# Designing a helical binder for CbpM

How can a small protein cover a long strip of oily side chains while also accommodating the charges along its edges? That is the problem posed by this largely helical site on the chaperone modulatory protein CbpM from Rhodospirillales. The binder is a three-helix miniprotein of 93 residues.

Target: MIRIMEFAARCGVAAGDVDIWVERRWLLPLRDETGPSFSETDLARARLIVELERDLGIDPEAMPVVLSLLDQVHGLRRRMRLLTEALMELPEPHRTALCRRLLEADPDNGGDSGGDRA

Starting binder: DTEEELIEIFDEAFRASVERIAELAKQFKRVLKEQARDDDPETAARRSAKAEELFELLFEMVEEFFEMLARRNPDRAEEYRALFRRFRRRARQ

Co-folded model of the target and the binder:
């Protein structure tokens, strides 16, 4: 955890820029009696904000939407990991049945000529 | 039967996750398109390249899932890989 001056230096921005991002809720640092403190997760998020603004020209109005989508990516990555772990704990008959169901129910449901392995 | 219910719950959760991935890819593309207000072509190209990069990163999660299944079930590995390719192809439409 680091303070705003060191955080801003690591991002290559002014501390005022970081203040604006916190006010806009683009960053959600922890707070204590002395003010905000920033984690490595906050640092990764700040560097992404810089890329979006500088390289891609994303307007402040679009920034919350983009950041929300990236938060959903993180949640989805966790969800996929949990699904994988849970599946590996199922007995083999259940895993086999699930795999068969996935093949039958997908949008291209093996009805595409590319799905037949017999 | 409880086993059938568990299988359906997994299938539903997996399909919801892949659909969410495809939706996120479309939302990224939409947001980047809305920023195209007579920008120079080079910035528009960088946005398009970024959207493609994010699409690939999102589908790496799905690929990792199917590679895990393939590793644990070698007799059916090609079925899992073919299924992944169908999901990715559909999402790219």
């Amino acid at each position: 955890m680091i303070r705003i001056m060191e955080f801003a230096a690591r991002c290559g921005v002014a501390a005022g820029d970081v203040d604006i991002w916190v006010e806009r809720r683009w960053l959600l640092p922890l707070r204590d009696e002395t003010g905000p403190s920033f984690s490595e997760t906050d640092l990764a998020r700040a560097r992404l904000i810089v890329e979006l603004e500088r390289d891609l020209g994303i307007d402040p109005e679009a920034m919350p939407v983009v950041l929300s989508l990236l938060d959903q990516v993180h949640g989805l990555r966790r969800r996929m990991r949990l699904l994988t772990e849970a599946l590996m704990e199922l007995p083999e008959p259940h895993r086999t049945a699930l795999c068969r169901r996935l093949l039958e129910a997908d949008p291209d449901n093996g009805g595409d000529s590319g799905g037949d392995r017999a | 039967d409880t086993e059938e219910e568990l299988i359906e719950i997994f299938d539903e959760a997996f399909r919801a996750s892949v659909e969410r991935i495809a939706e996120l890819a479309k939302q990224f593309k939409r947001v980047l398109k809305e920023q195209a207000r007579d920008d120079d072509p080079e910035t528009a190209a960088r946005r398009s390249a970024k959207a493609e990069e994010l699409f690939e990163l999102l589908f790496e999660m799905v690929e990792e899932f199917f590679e895990m299944l393939a590793r644990r079930n070698p007799d059916r590995a090609e079925e899992y890989r073919a299924l992944f390719r169908r999901f990715r192809r559909r999402a790219r439409q």

All structures here, and every gain, loss or lack of change, are computed estimates rather than measurements. Each step makes substitutions in the parent, the best binder so far.

## Around the target's M88 and L87

Q: Binder R72, in helix 2, rests against target M88. What does R72A do?

A: It is predicted to be beneficial, and the variant becomes the parent. Alanine only grazes target R95. Removing a positive charge near that arginine may relieve repulsion.

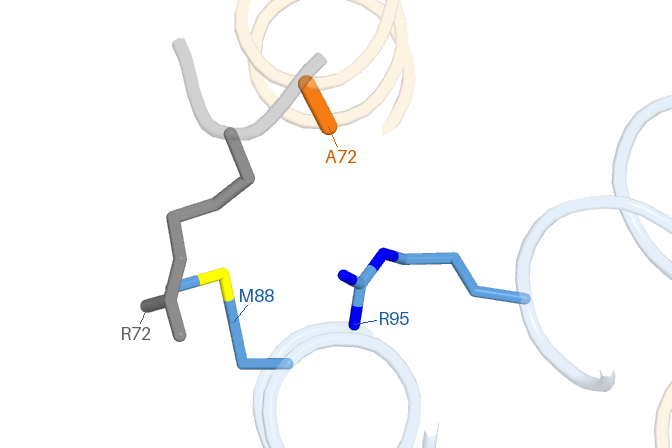
R72A beside target M88 and R95, with the old side chain gray, the new one orange and target residues blue. Only one of the repeated predictions is pictured each time, with dashes for its possible hydrogen bonds; a bond that most other predictions lack is treated as absent in the text.

Q: Binder F10, in helix 1, nestles among target L83, A86, L87 and L98. How does F10Y fare?

A: The predicted effect is negative, so F10 stays. Tyrosine keeps target A86 and L98 and reaches L90, but leaves L83 and L87. Its hydroxyl probably fits poorly in this nonpolar pocket.

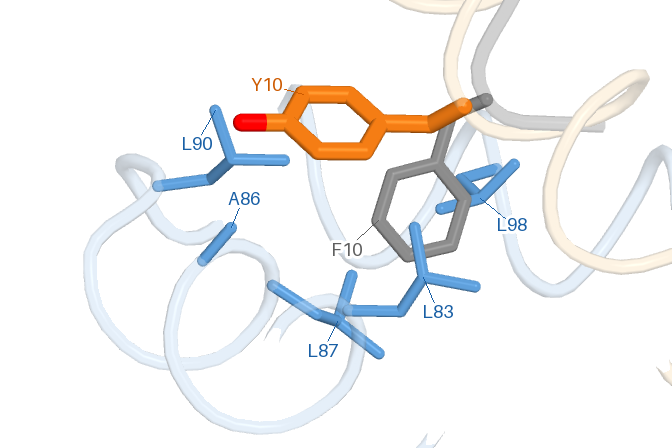
F10Y among target L83, A86, L87, L90 and L98.

## Along helix 2

Q: Binder I9 has no lasting contact with the target, and binder L57 makes a backbone hydrogen bond to target R77. What follows from I9R+L57E?

A: The pair is predicted to be strongly beneficial and is carried forward. E57 forms a salt bridge with target R77, while R9 stays clear of the target. Elsewhere, binder E8 meets target R101. The new charge pair is a plausible cause, but neither substitution is tested alone.

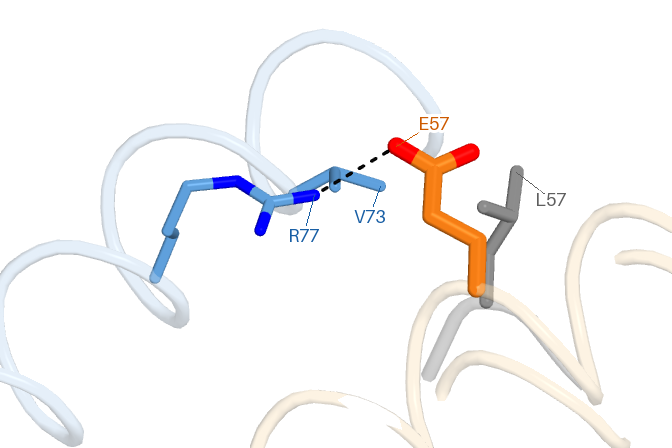
L57E near target V73 and R77.

Q: Binder K50 forms a salt bridge with target E51 and lies against target L56. What about K50F?

A: This is predicted to be deleterious, and K50 remains. The ring touches target L48, E51, L52, L56 and L70, but cannot form the salt bridge. Binder D11 also loses its bridge to target R101. The wider nonpolar contact apparently fails to repay those losses.

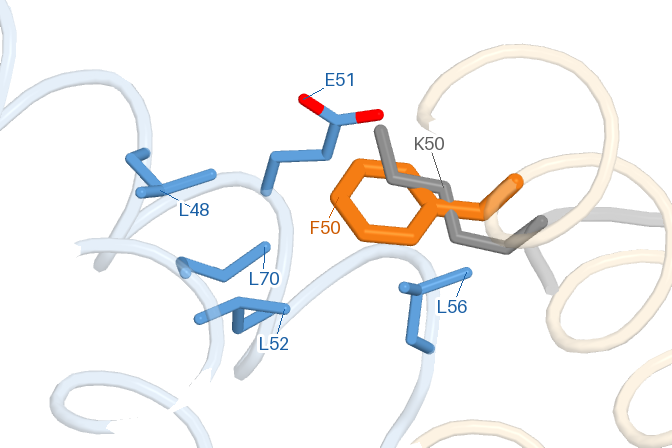
K50F with target L48, E51, L52, L56 and L70.

Q: Binder A72 only brushes target M88 and R95. What does A72R do in the current parent?

A: The predicted effect is strongly negative, so alanine is kept. Arginine leans on target M88 again, while binder E8 and D11 lose close contact with target R101. The result agrees with the first step and may again reflect repulsion from target R95.

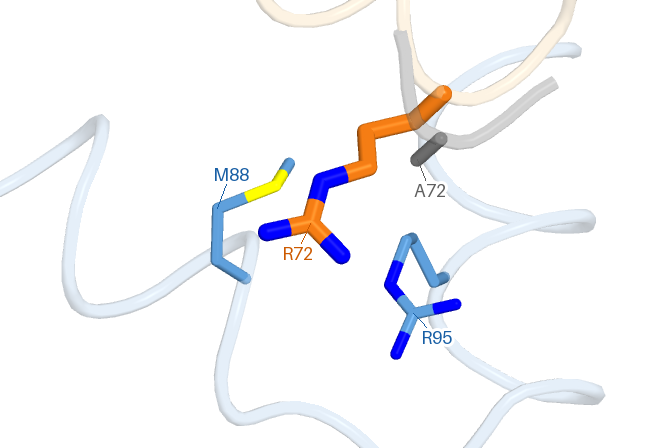
A72R next to target M88 and R95.

## The target's I58 and its leucine pocket

Q: Binder L32, late in helix 1, touches target I58. What happens with L32N?

A: It is predicted to be strongly deleterious and is dropped. The modelled complex is too uncertain for contacts to be read. A polar amide is probably a poor partner for isoleucine.

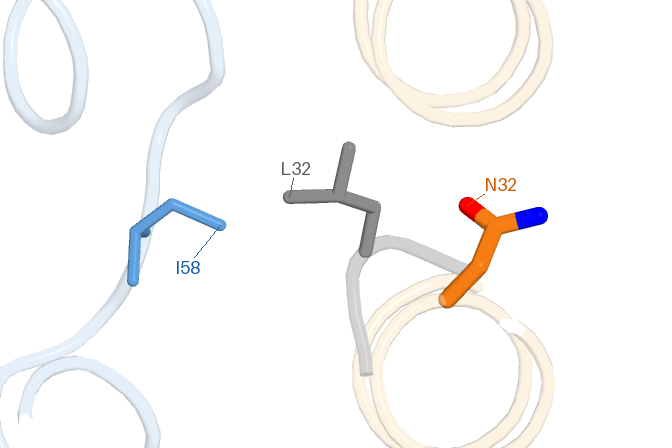
L32N near target I58.

Q: Starting from the same leucine against target I58, how does L32W fare?

A: Here too the predicted effect is strongly negative, and L32 stays. Tryptophan finds no stable target partner, and contacts along helix 2 shift. Taken together, the two variants suggest that this position needs both leucine's nonpolar character and its moderate size.

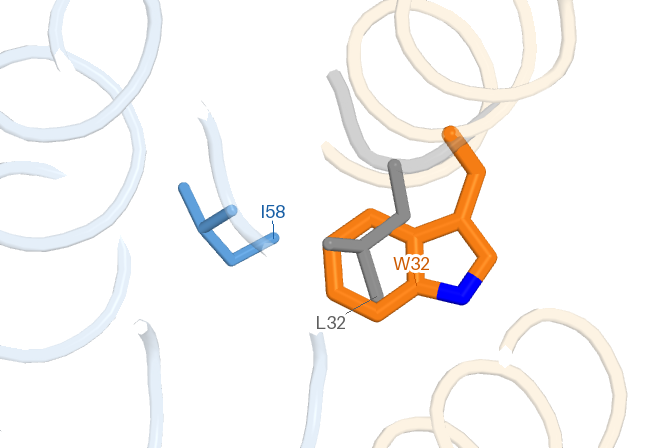
L32W near target I58.

Q: Binder F10 occupies its leucine-lined pocket, and binder M61 spans target L76, R77 and M80. What does F10Y+M61I do?

A: The combination is predicted to be strongly deleterious and is set aside. Y10 trades target L87 for L90, I61 loses target L76, and binder R86 loses its salt bridge to target D106. Both side chains may fit less well. F10Y was tested alone only in an earlier parent, so their shares are unclear.

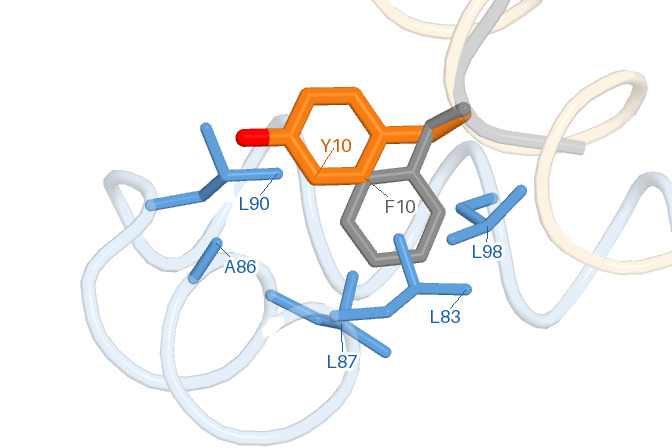
F10Y with target L83, A86, L87, L90 and L98.

## Beside the target's L56 and D106

Q: Binder T43, in helix 2, sits against target L56. What is the effect of T43I?

A: It is predicted to be neutral, and the parent is unchanged. Isoleucine touches the same leucine, so the extra hydrocarbon seems to add little.

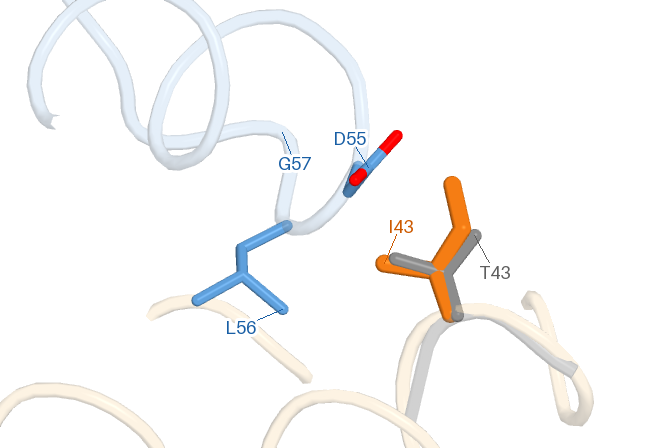
T43I beside target D55, L56 and G57.

Q: Binder R86, in helix 3, forms a salt bridge with target D106 and touches target D108 and N109. What about R86Q?

A: The prediction shows essentially no change, and R86 is retained. Glutamine hydrogen-bonds to target D106, which may be enough to stand in for the charge pair.

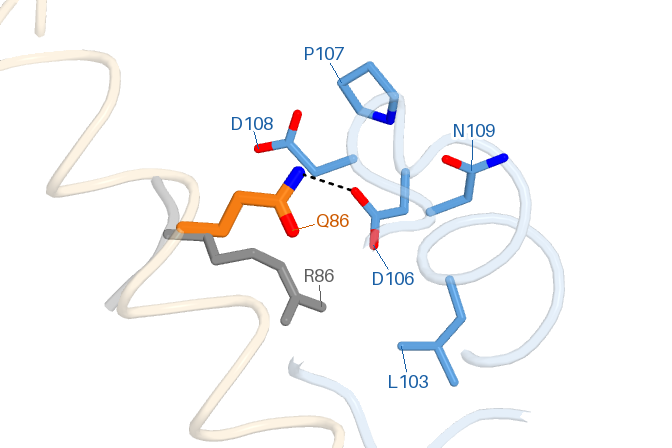
R86Q with target L103, D106, P107, D108 and N109.

## Along helix 1

Q: Binder L24 lies among target L69, Q72, V73 and L76. What does L24G do?

A: The predicted effect is strongly negative, so leucine stays. No reliable binding arrangement emerges. Glycine probably leaves a gap in the nonpolar contact and may also loosen the helix.

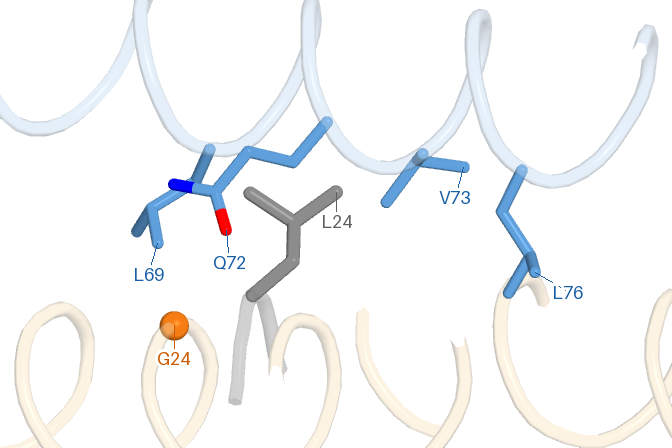
L24G among target L69, Q72, V73 and L76.

Q: Binder F10 contacts target L83, A86, L87 and L98, while binder V18 has no regular target partner. How does F10Y+V18L fare?

A: It is predicted to be strongly deleterious and is discarded. The binder's placement is too doubtful to interpret. Every variant carrying Y10 has fallen below its parent, although V18L may contribute here.

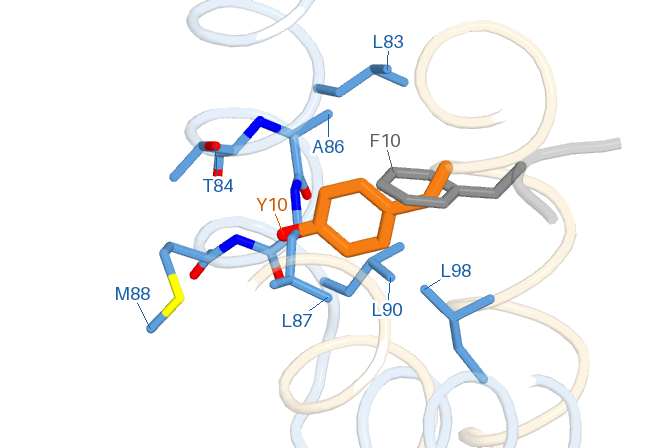
F10Y laid onto the parent's pose, with target L83, A86, L87, L90 and L98.

Q: Binder E3 touches target H94, and binder N73, in a loop, makes no persistent target contact. What comes of E3K+N73T?

A: The predicted effect is negative, and neither is kept. K3 still touches target H94, and T73 remains unengaged. The contacts do not explain the decline or show which substitution causes it.

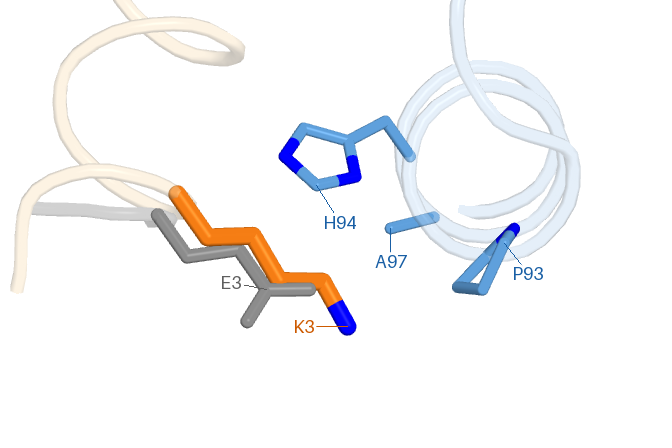
E3K near target P93, H94 and A97.

Q: Binder E8 lies along target R101 and forms a salt bridge with it. What does the charge reversal E8K do?

A: It is predicted to be neutral, so the parent stands. Lysine keeps the contact without the bridge, and binder I7 gains target H94. Binder D11 still pairs with target R101, which may make a second acid dispensable.

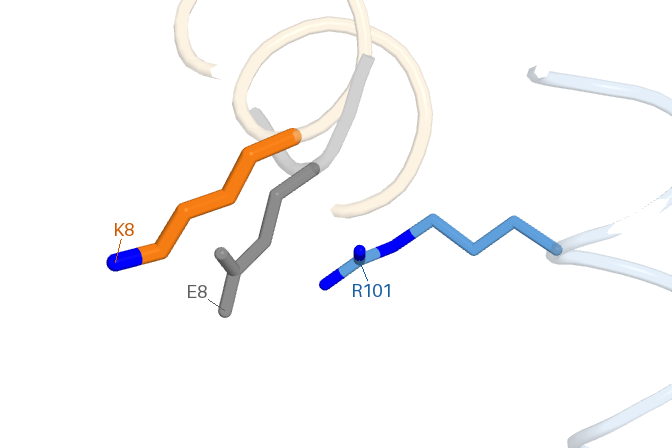
E8K beside target R101.

## Helix 3 and the target's R101 and L70

Q: Binder R90 rests on target P107 and forms a salt bridge with target D108. What happens with R90Y?

A: This is predicted to be strongly deleterious, and R90 is kept. Tyrosine makes no sustained target contact, and binder L83 loses target L102. An uncharged ring probably cannot replace arginine's hold on this acidic stretch.

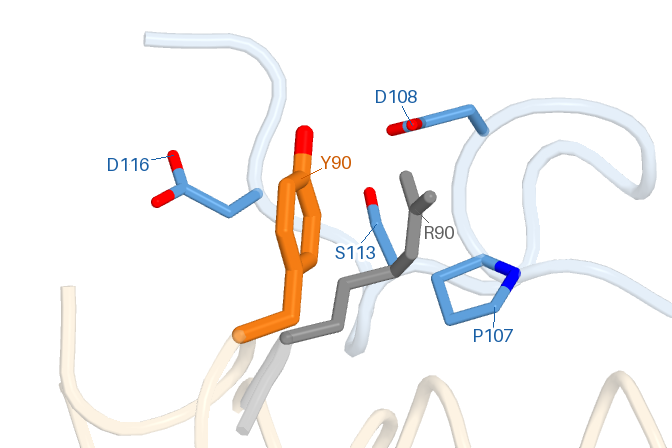
R90Y with target P107, D108, S113 and D116.

Q: Binder E8 pairs with target R101, and binder L54 touches target L70. What does E8N+L54A do?

A: The predicted effect is neutral, and the parent is retained. N8 hydrogen-bonds to target R101, and A54 makes a backbone hydrogen bond to target R77. Binder D11 loses its salt bridge, while binder R15 gains a hydrogen bond to the backbone of target R101. These gains and losses may offset each other.

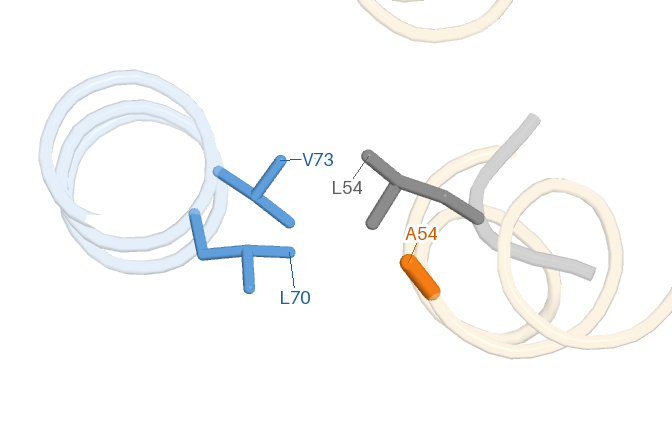
L54A near target L70 and V73.

## The whole interface

The best design carries I9R+L57E+R72A. It is predicted to be a large improvement on the start, and its interface is modelled with confidence.

Final binder: DTEEELIERFDEAFRASVERIAELAKQFKRVLKEQARDDDPETAARRSAKAEELFEELFEMVEEFFEMLARANPDRAEEYRALFRRFRRRARQ

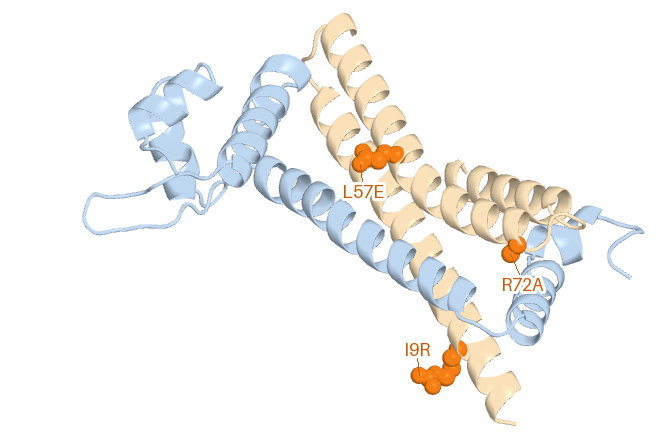
The final complex, with the target pale blue, the binder pale orange and the side chains that differ from the start as orange spheres.

The predictions favor well-fitted nonpolar side chains along the target's oily strip: binder F10 in the pocket around target L87 and L98, binder L24 between target L69 and L76, and binder L32 against target I58. Binder F14, F28, M61, F65 and L69 extend this surface, though none is tested alone.

At the edges, they favor complementary charges: binder K50 for target E51, binder R90 for target D108 and, on the evidence of a paired substitution, binder E57 for target R77. Near target R95, small, uncharged alanine is preferred at binder position 72. Binder positions 8, 43 and 86 tolerate the alternatives tried.

The predictions argue against tyrosine at binder position 10, glycine at 24, asparagine or tryptophan at 32, arginine at 72, and aromatic rings in place of the charges at 50 and 90.